# Side-chain chemistry at a nanobody interface with a thioredoxin-like domain

The site considered here mixes greasy and charged surface in a small space. Valines and methionines on its strands lie between a methionine-bearing loop and a helix, with lysine, arginine and glutamate close at hand. A binder has to cover the nonpolar atoms while leaving the charged groups either paired or in water.

The target is a bacterial thioredoxin-like fold domain-containing protein, and the binder is a nanobody (VHH). All structures and binding outcomes below come from computation, not from experiment.

Target sequence: MIIKILGAGCDKCDKSYDNAVKAAADLGIEVEIEKVEDLITMMKYGIMTTPGIVVDEKVVMVGRVPKVEEFKSMIRA

Starting nanobody: QVQLQESGGGLVQPGGSLRLSCTASESIDSFLEMGWYRQISGKERELVARITILIGYTDYSDSVKGRFTITRDNTKNTVYLQMNSLKRGDTAVYYCNAQRLVFGFAEDIWGQGTQVTVSS

Co-folded model of the target and the binder:
Amino acid sequence: MIIKILGAGCDKCDKSYDNAVKAAADLGIEVEIEKVEDLITMMKYGIMTTPGIVVDEKVVMVGRVPKVEEFKSMIRA
Amino acid sequence: QVQLQESGGGLVQPGGSLRLSCTASESIDSFLEMGWYRQISGKERELVARITILIGYTDYSDSVKGRFTITRDNTKNTVYLQMNSLKRGDTAVYYCNAQRLVFGFAEDIWGQGTQVTVSS
């Protein structure tokens, strides 16, 4: 499973990354969590609203910081 | 043009139940989120419940936790709000909301609203 946090220079993107890391740690599950700041990659997913949250190549949400519990739900799904 | 059609509002006594429905004019599988907001007279519109369509994660305002349940039926392009143990403070216009990406930007789509009145 790969979780990508899309956005450049974005406080909400940093918070989203931290929440995703905490969710994986709390569950004791190895998850690849990638912070993507590259505009070309963001356009590949069709995302112009940040943060963009992508799980296994599927866009889950944009424009808000998921709670730790929300990331746990993404990981368990 | 995506449209949301709400139904199920009405007048109910305290302690009663209602079920709101919101049907989208196209498949909800393409939406990021759907939810219910309400506007209590004299107040700003507030979140009641939302569901992340891809993963099914639900979130509720503190004022409705344990009493309201959001669910969906993707085959009917519909989300529901089951409202139990209704209180006078739940009296409001309830709006369905959906969010999708349009050219990479989030777009919010709103229904027309349905009145819920909880009277003594």
């Amino acid at each position: 499973m790969i979780i990508k946090i899309l956005g450049a220079g974005c406080d909400k993107c940093d918070k989203s990354y931290d929440n995703a890391v905490k969710a994986a740690a709390d569950l004791g599950i190895e998850v690849e969590i990638e912070k993507v700041e590259d505009l070309i990659t963001m356009m590949k997913y069709g995302i112009m609203t940040t943060p963009g949250i992508v799980v296994d190549e599927k866009v889950v949400m944009v424009g808000r910081v998921p709670k730790v519990e929300e990331f746990k739900s993404m990981i368990r799904a | 043009q995506v449209q949301l059609q709400e139904s199920g509002g009405g007048l109910v006594q305290p302690g009663g139940s209602l079920r709101l429905s919101c049907t989208a004019s196209e498949s909800i599988d393409s939406f990021l989120e759907m939810g219910w907001y309400r506007q209590i007279s004299g107040k700003e519109r507030e979140l009641v419940a939302r569901i992340t369509i891809l993963i099914g994660y639900t979130d509720y305002s503190d004022s409705v936790k344990g009493r309201f349940t959001i669910t969906r039926d993707n085959t009917k392009n519909t989300v529901y709000l089951q409202m139990n143990s209704l209180k006078r403070g739940d009296t409001a216009v309830y709006y369905c909301n959906a969010q999708r990406l349009v050219f990479g930007f989030a777009e919010d789509i709103w229904g027309q609203g349905t009145q819920v009145t909880v009277s003594s």

Residues are numbered sequentially along each chain, without an antibody numbering scheme. Every substitution is in the binder and is made on the running best, initially the starting nanobody.

## Trial 1. D59F+A106I

With D59F+A106I, the predicted association with the target deteriorates sharply. In CDR2, D59 forms a salt bridge with target K67, whereas F59 lies against target M61, E70, S73 and M74 in a shifted pose. In CDR3, I106 touches target T49 and V62 but lacks alanine's backbone hydrogen bond to T49. Binder T52 also loses its hydrogen bond to target E70. The new nonpolar contact apparently fails to repay the lost polar pairing, though the two substitutions cannot be separated.

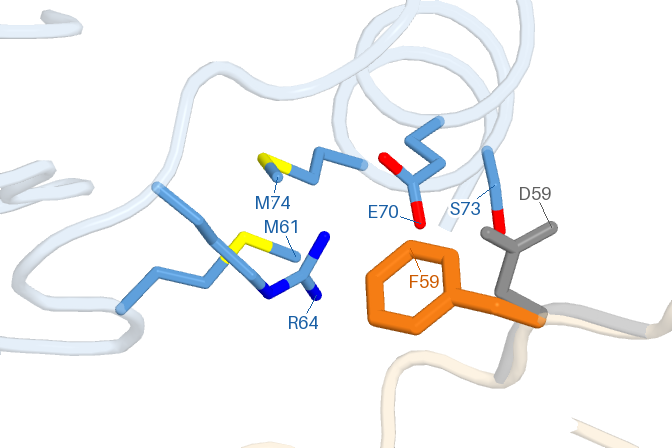
D59F near target M61, E70, S73 and M74, with the old binder laid onto the new pose; in the close-ups the old side chain is gray, the new one orange and target residues blue. Only one of the repeated predictions is pictured each time, with dashes for its possible hydrogen bonds; the discussion ignores those that don't recur across predictions.

## Trial 2. G104I

My reading of G104I is a probable loss in modelled affinity. G104 in CDR3 makes backbone-to-backbone hydrogen bonds with the target loop at M48 and T49. Isoleucine adds contact with target G46 and M48 but keeps only the bond to M48. Glycine's flexibility may let the two backbones approach more closely.

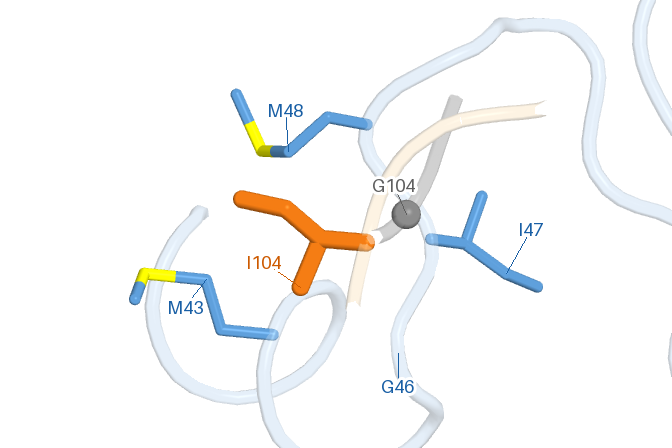
G104I beside target M43, G46, I47 and M48.

## Trial 3. A106P

The A106P variant is expected to bind more weakly than the running best. Proline touches target T49 and V62, but it has no amide hydrogen to donate, and the backbone bond to T49 disappears. Binder G104 also loses its bond to T49, and binder L32 leaves target V62. The rigid ring plausibly disturbs the fit beyond its own position.

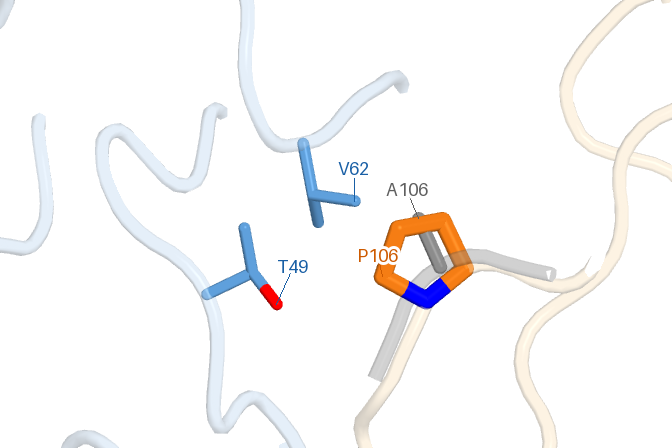
A106P beside target T49 and V62.

## Trial 4. I55Y

With I55Y, the computed association becomes much weaker. I55 in CDR2 rests on target V60 and M74, a nonpolar patch between strand and helix. The tyrosine variant adopts a different pose, with Y55 against target M43, G46 and M48. The relocation suggests that the original patch cannot accommodate the larger ring.

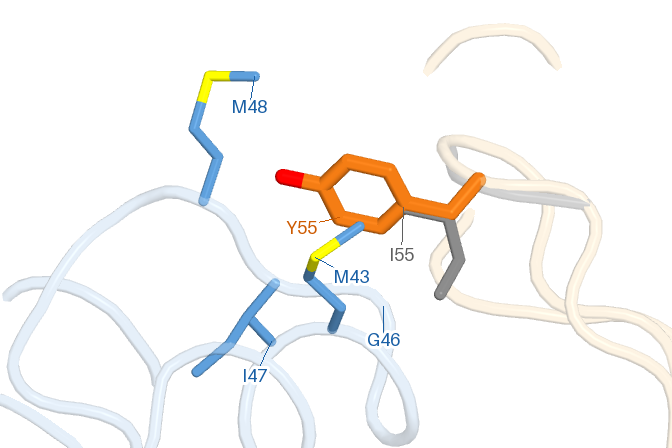
I55Y near target M43, G46, I47 and M48, with the old binder laid onto the new pose.

## Trial 5. I55R

I read I55R as a large predicted loss in affinity. The variant cannot be placed reliably on the target, so its contacts are unknown. Arginine would bring a long, charged side chain to target V60 and M74. Together with the tyrosine result, this suggests that position 55 needs a compact hydrophobe.

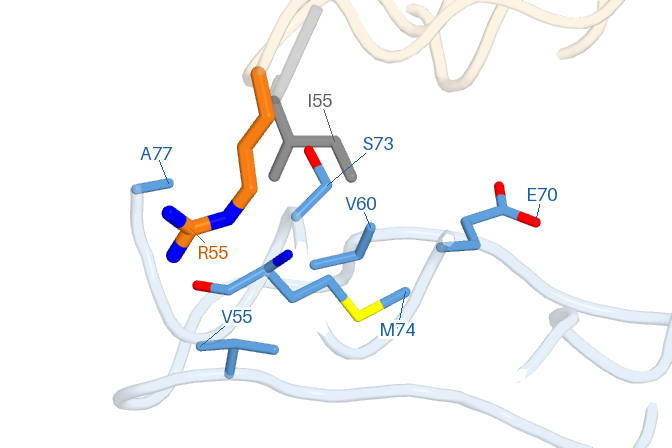
I55R near target V55, V60 and M74, with the variant laid onto the earlier design's pose.

## Trial 6. L54M+A106L

The L54M+A106L variant is predicted to bind less well than the running best. L54 in CDR2 contacts target K58 and V60, while methionine reaches only K58. L106 preserves the backbone hydrogen bond to target T49, so that bond is not enough to maintain the outcome. Either the reduced strand contact or the added bulk in CDR3 could be responsible.

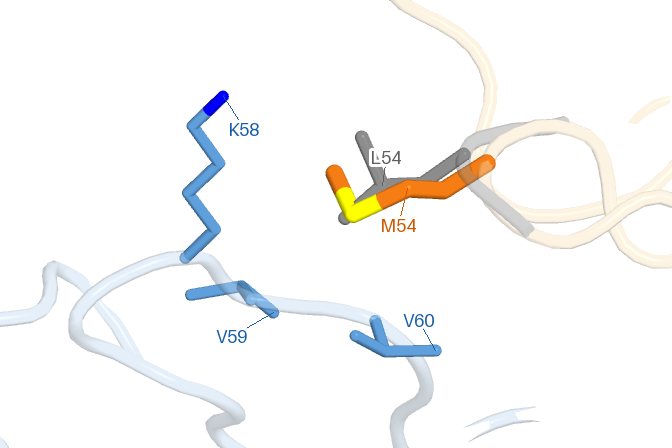
L54M beside target K58, V59 and V60.

## Trial 7. L32Y+E33Q

With L32Y+E33Q, the modelled association deteriorates greatly, and no dependable pose emerges. In the running best, these CDR1 neighbours have different roles: L32 covers target M61 and V62, and E33 forms a salt bridge with target R64 while lying near the like charge of target E70. Glutamine would remove the attraction along with the repulsion, and tyrosine may crowd the strand. Their separate effects are unresolved.

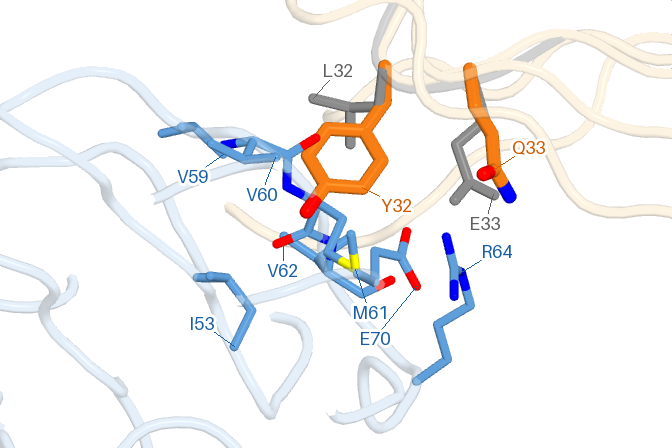
L32Y+E33Q near target M61, V62, R64 and E70, with the variant laid onto the earlier design's pose.

## Trial 8. R50Y

For R50Y, the prediction is probably no real difference in affinity. R50 in CDR2 lies against target R64 despite their shared positive charge. Tyrosine keeps that contact without the repulsion and hydrogen bonds to target E70. However, binder T52 loses its own bond to E70, and binder L54 leaves target V60. Gains and losses may cancel, and the running best is unchanged.

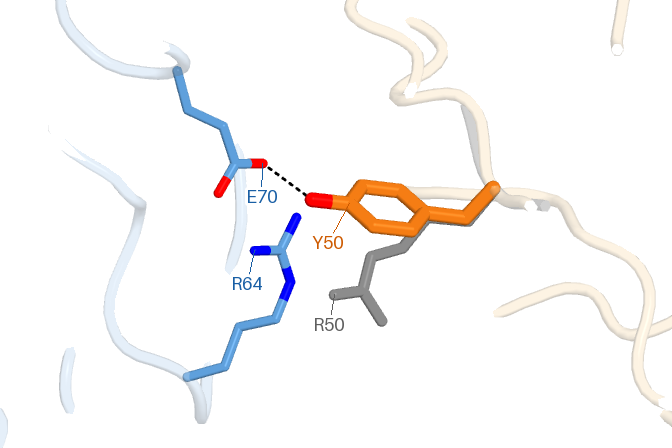
R50Y beside target R64 and E70.

## Trial 9. G104W

The G104W variant is expected to show weaker binding than the running best. Tryptophan spreads across target M43, G46 and M48, but, like isoleucine, retains the backbone bond to M48 and loses the one to T49. Two differently shaped hydrophobes thus fare alike, which suggests that added surface here does not make up for glycine's backbone fit.

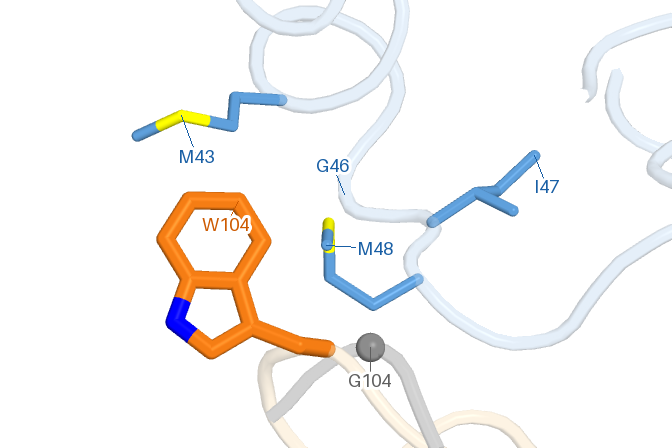
G104W beside target M43, G46, I47 and M48.

## Trial 10. D59Q

With D59Q, the predicted association falls off steeply. The salt bridge to target K67 is gone, glutamine only grazes target R64 and K67, and binder Y57 loses contact with target S73. This trial isolates position 59 and shows that a neutral polar amide does not replace aspartate. The negative charge is probably what matters, consistent with the earlier phenylalanine variant.

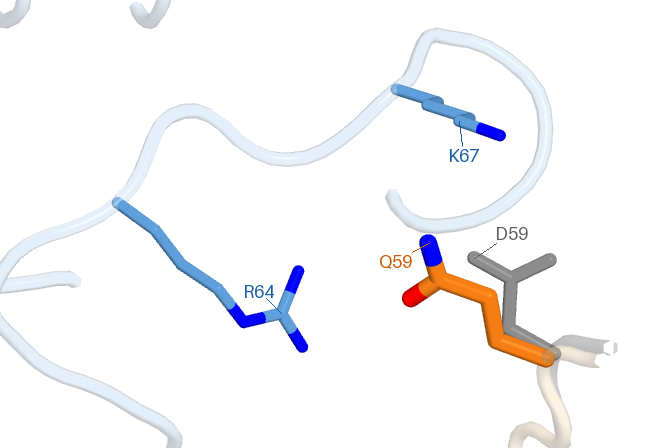
D59Q beside target R64 and K67.

## Trial 11. Y57S

My reading of Y57S is a large gain in predicted affinity, and the variant becomes the running best. Y57 in CDR2 lies along the target helix at E69, E70 and S73, whereas serine sits against S73 and M74. New contacts form on the target strand: binder L32 and T52 reach V60, and binder E33 reaches M61.

Removing the ring appears to let CDR1 and CDR2 settle more closely. The gain comes even though binder L54 leaves target V60, and binder T52 and A106 lose their hydrogen bonds to target E70 and T49, respectively. Those bonds are therefore dispensable in this arrangement.

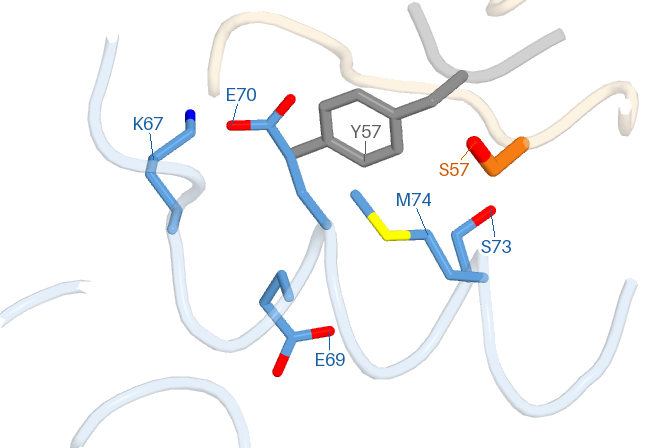
Y57S beside target E69, E70, S73 and M74.

## Trial 12. R50Q+F105L

The R50Q+F105L variant is predicted to bind more weakly than the running best, which now carries S57. Glutamine removes the like charge beside target R64 but hardly reaches that residue. In CDR3, leucine still contacts target M48, as phenylalanine does, and binder T58 loses a hydrogen bond to target S73. Reduced surface coverage could explain the decline, but neither substitution is isolated.

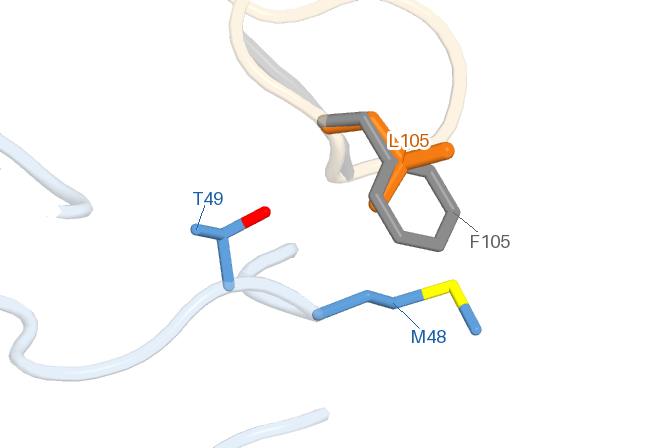
F105L beside target M48 and T49.

## Trial 13. S57F

With S57F, the computed association deteriorates markedly. Phenylalanine trades serine's contacts with target S73 and M74 for E69 and E70. Binder L54 regains target V60 and binder A106 its bond to target T49, but the strand contacts that L32, E33 and T52 acquired with serine vanish. Since phenylalanine lacks tyrosine's hydroxyl, ring bulk is the likely obstacle in both cases.

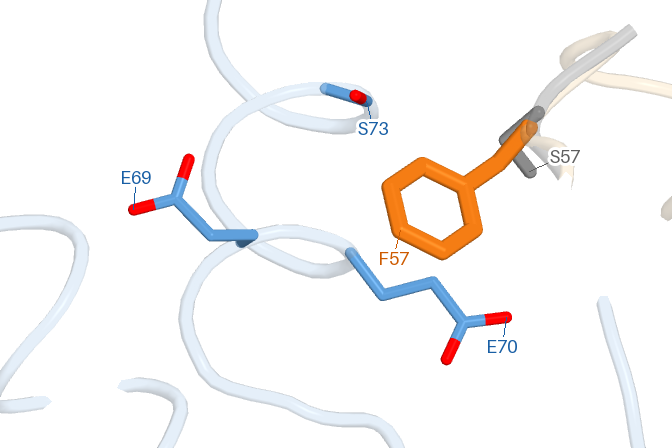
S57F near target E69, E70 and S73, with the old binder laid onto the new pose.

## Trial 14. T58N+L101S

I read T58N+L101S as a probable loss in modelled affinity. In CDR2, asparagine preserves threonine's hydrogen bonding to target S73, including the backbone bond. In CDR3, L101 covers target V62, while serine merely brushes target G46. Uncovering the valine is the more evident cost, although an effect of N58 cannot be excluded.

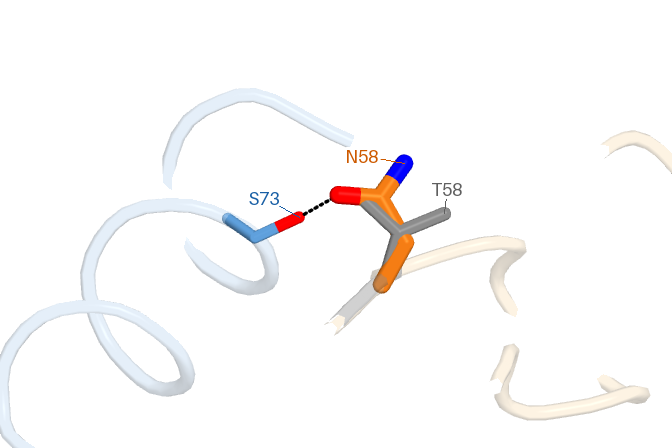
T58N beside target S73.

## Trial 15. L32S+Q99F

The L32S+Q99F variant is expected to bind far more weakly than the running best, and its placement is too uncertain to interpret. Before the change, L32 spans the target strand from V59 to V62, while Q99 in CDR3 makes only marginal contact with V62. Serine would give up much of that nonpolar coverage, but the bulk of F99 may also interfere.

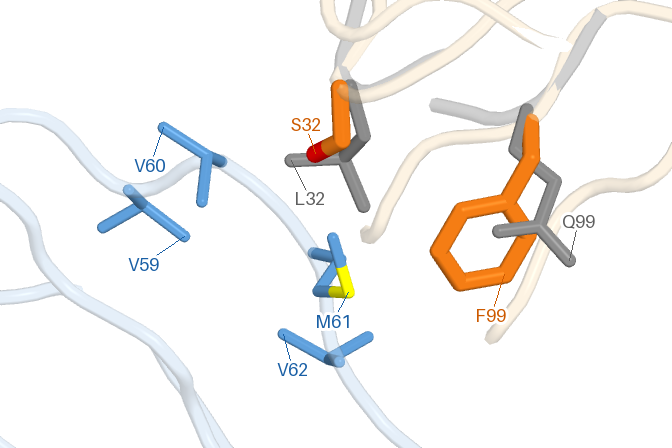
L32S+Q99F near target V59, V60, M61 and V62, with the variant laid onto the earlier design's pose.

## Trial 16. L54Q+Q99E

With L54Q+Q99E, the predicted association improves, and both substitutions join S57 in the running best. Q54 contacts target K58 as leucine does, E99 remains at the fringe of target V62, and binder T58 keeps only its backbone bond to target S73. These contacts do not explain the gain. An amide may suit the lysine's surroundings, or added negative charge may complement the site's basic residues, but neither substitution can be credited alone.

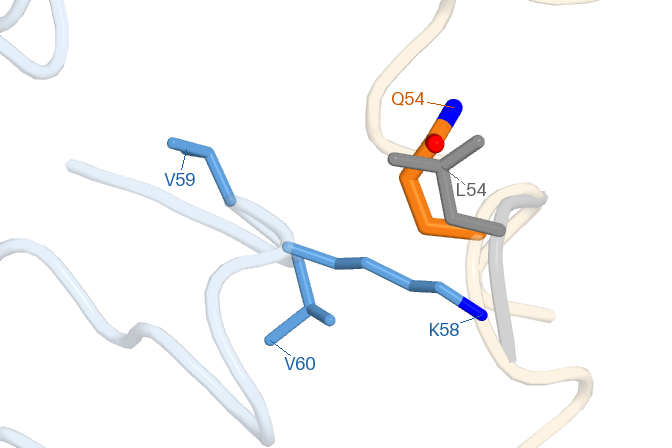
L54Q beside target K58, V59 and V60.

## Trial 17. L32F+A106S

My reading of L32F+A106S is a large loss in predicted affinity. L32 contacts target V59, V60 and V62, whereas phenylalanine retains only V59. Serine at 106, like alanine, only skims target T49 and V62. Poor fit of the ring is the likelier cause, in keeping with the tyrosine variant, although position 32 is never changed alone.

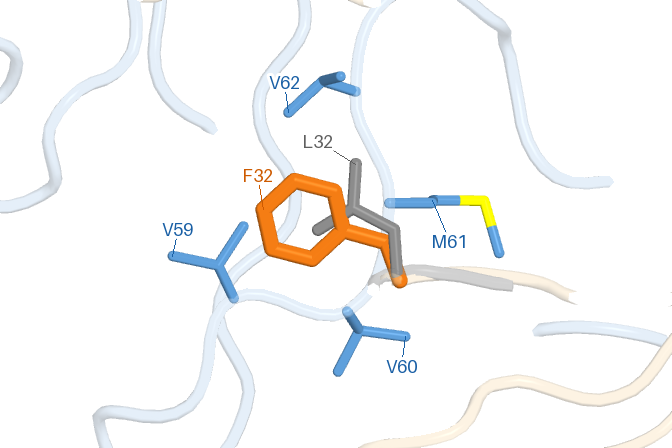
L32F beside target V59, V60, M61 and V62.

## What the target wants from a binder

The best design overall carries L54Q+Y57S+Q99E. It is predicted to bind much more strongly than the starting nanobody, and its modelled interface is well defined.

Final nanobody: QVQLQESGGGLVQPGGSLRLSCTASESIDSFLEMGWYRQISGKERELVARITIQIGSTDYSDSVKGRFTITRDNTKNTVYLQMNSLKRGDTAVYYCNAERLVFGFAEDIWGQGTQVTVSS

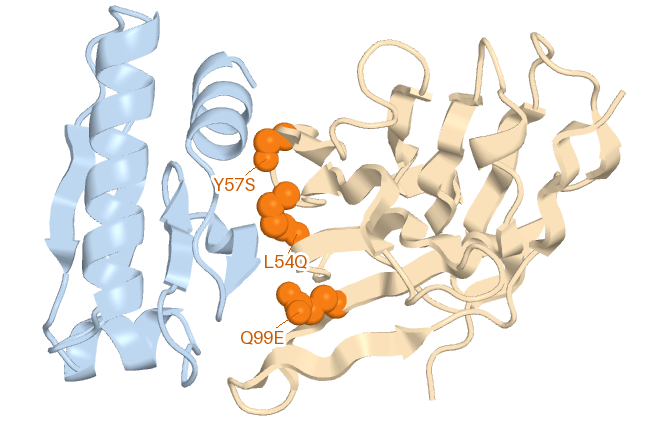
The final complex, with the target pale blue, the binder pale orange and side chains that differ from the start as orange spheres.

The predictions favor aliphatic side chains over the target's nonpolar strand surface: binder I55 against V55, V60 and M74, L32 across V59, V60 and V62, and L101 on V62. The evidence is most direct for I55, since the leucines are changed only in pairs. Beside the target helix, they favor a small residue at binder position 57, where serine appears to allow closer seating.

Among the charges, the predictions favor binder D59 opposite target K67. Binder E33 pairs with target R64, although its contribution is not isolated, and Q54 and E99 are supported only together. Position 50 accepts tyrosine as well as arginine in the starting background. Along the target loop, the predictions favor G104 for its backbone fit at M48, with F105 covering that methionine and alanine retained at 106.

The changes to avoid are aromatic rings at 55, 57 and probably 32, arginine at 55, loss of the acid at 59, bulk at 104 and proline at 106. In these models, larger hydrophobic side chains repeatedly fare worse than compact ones that let the binder's loops sit close to the target.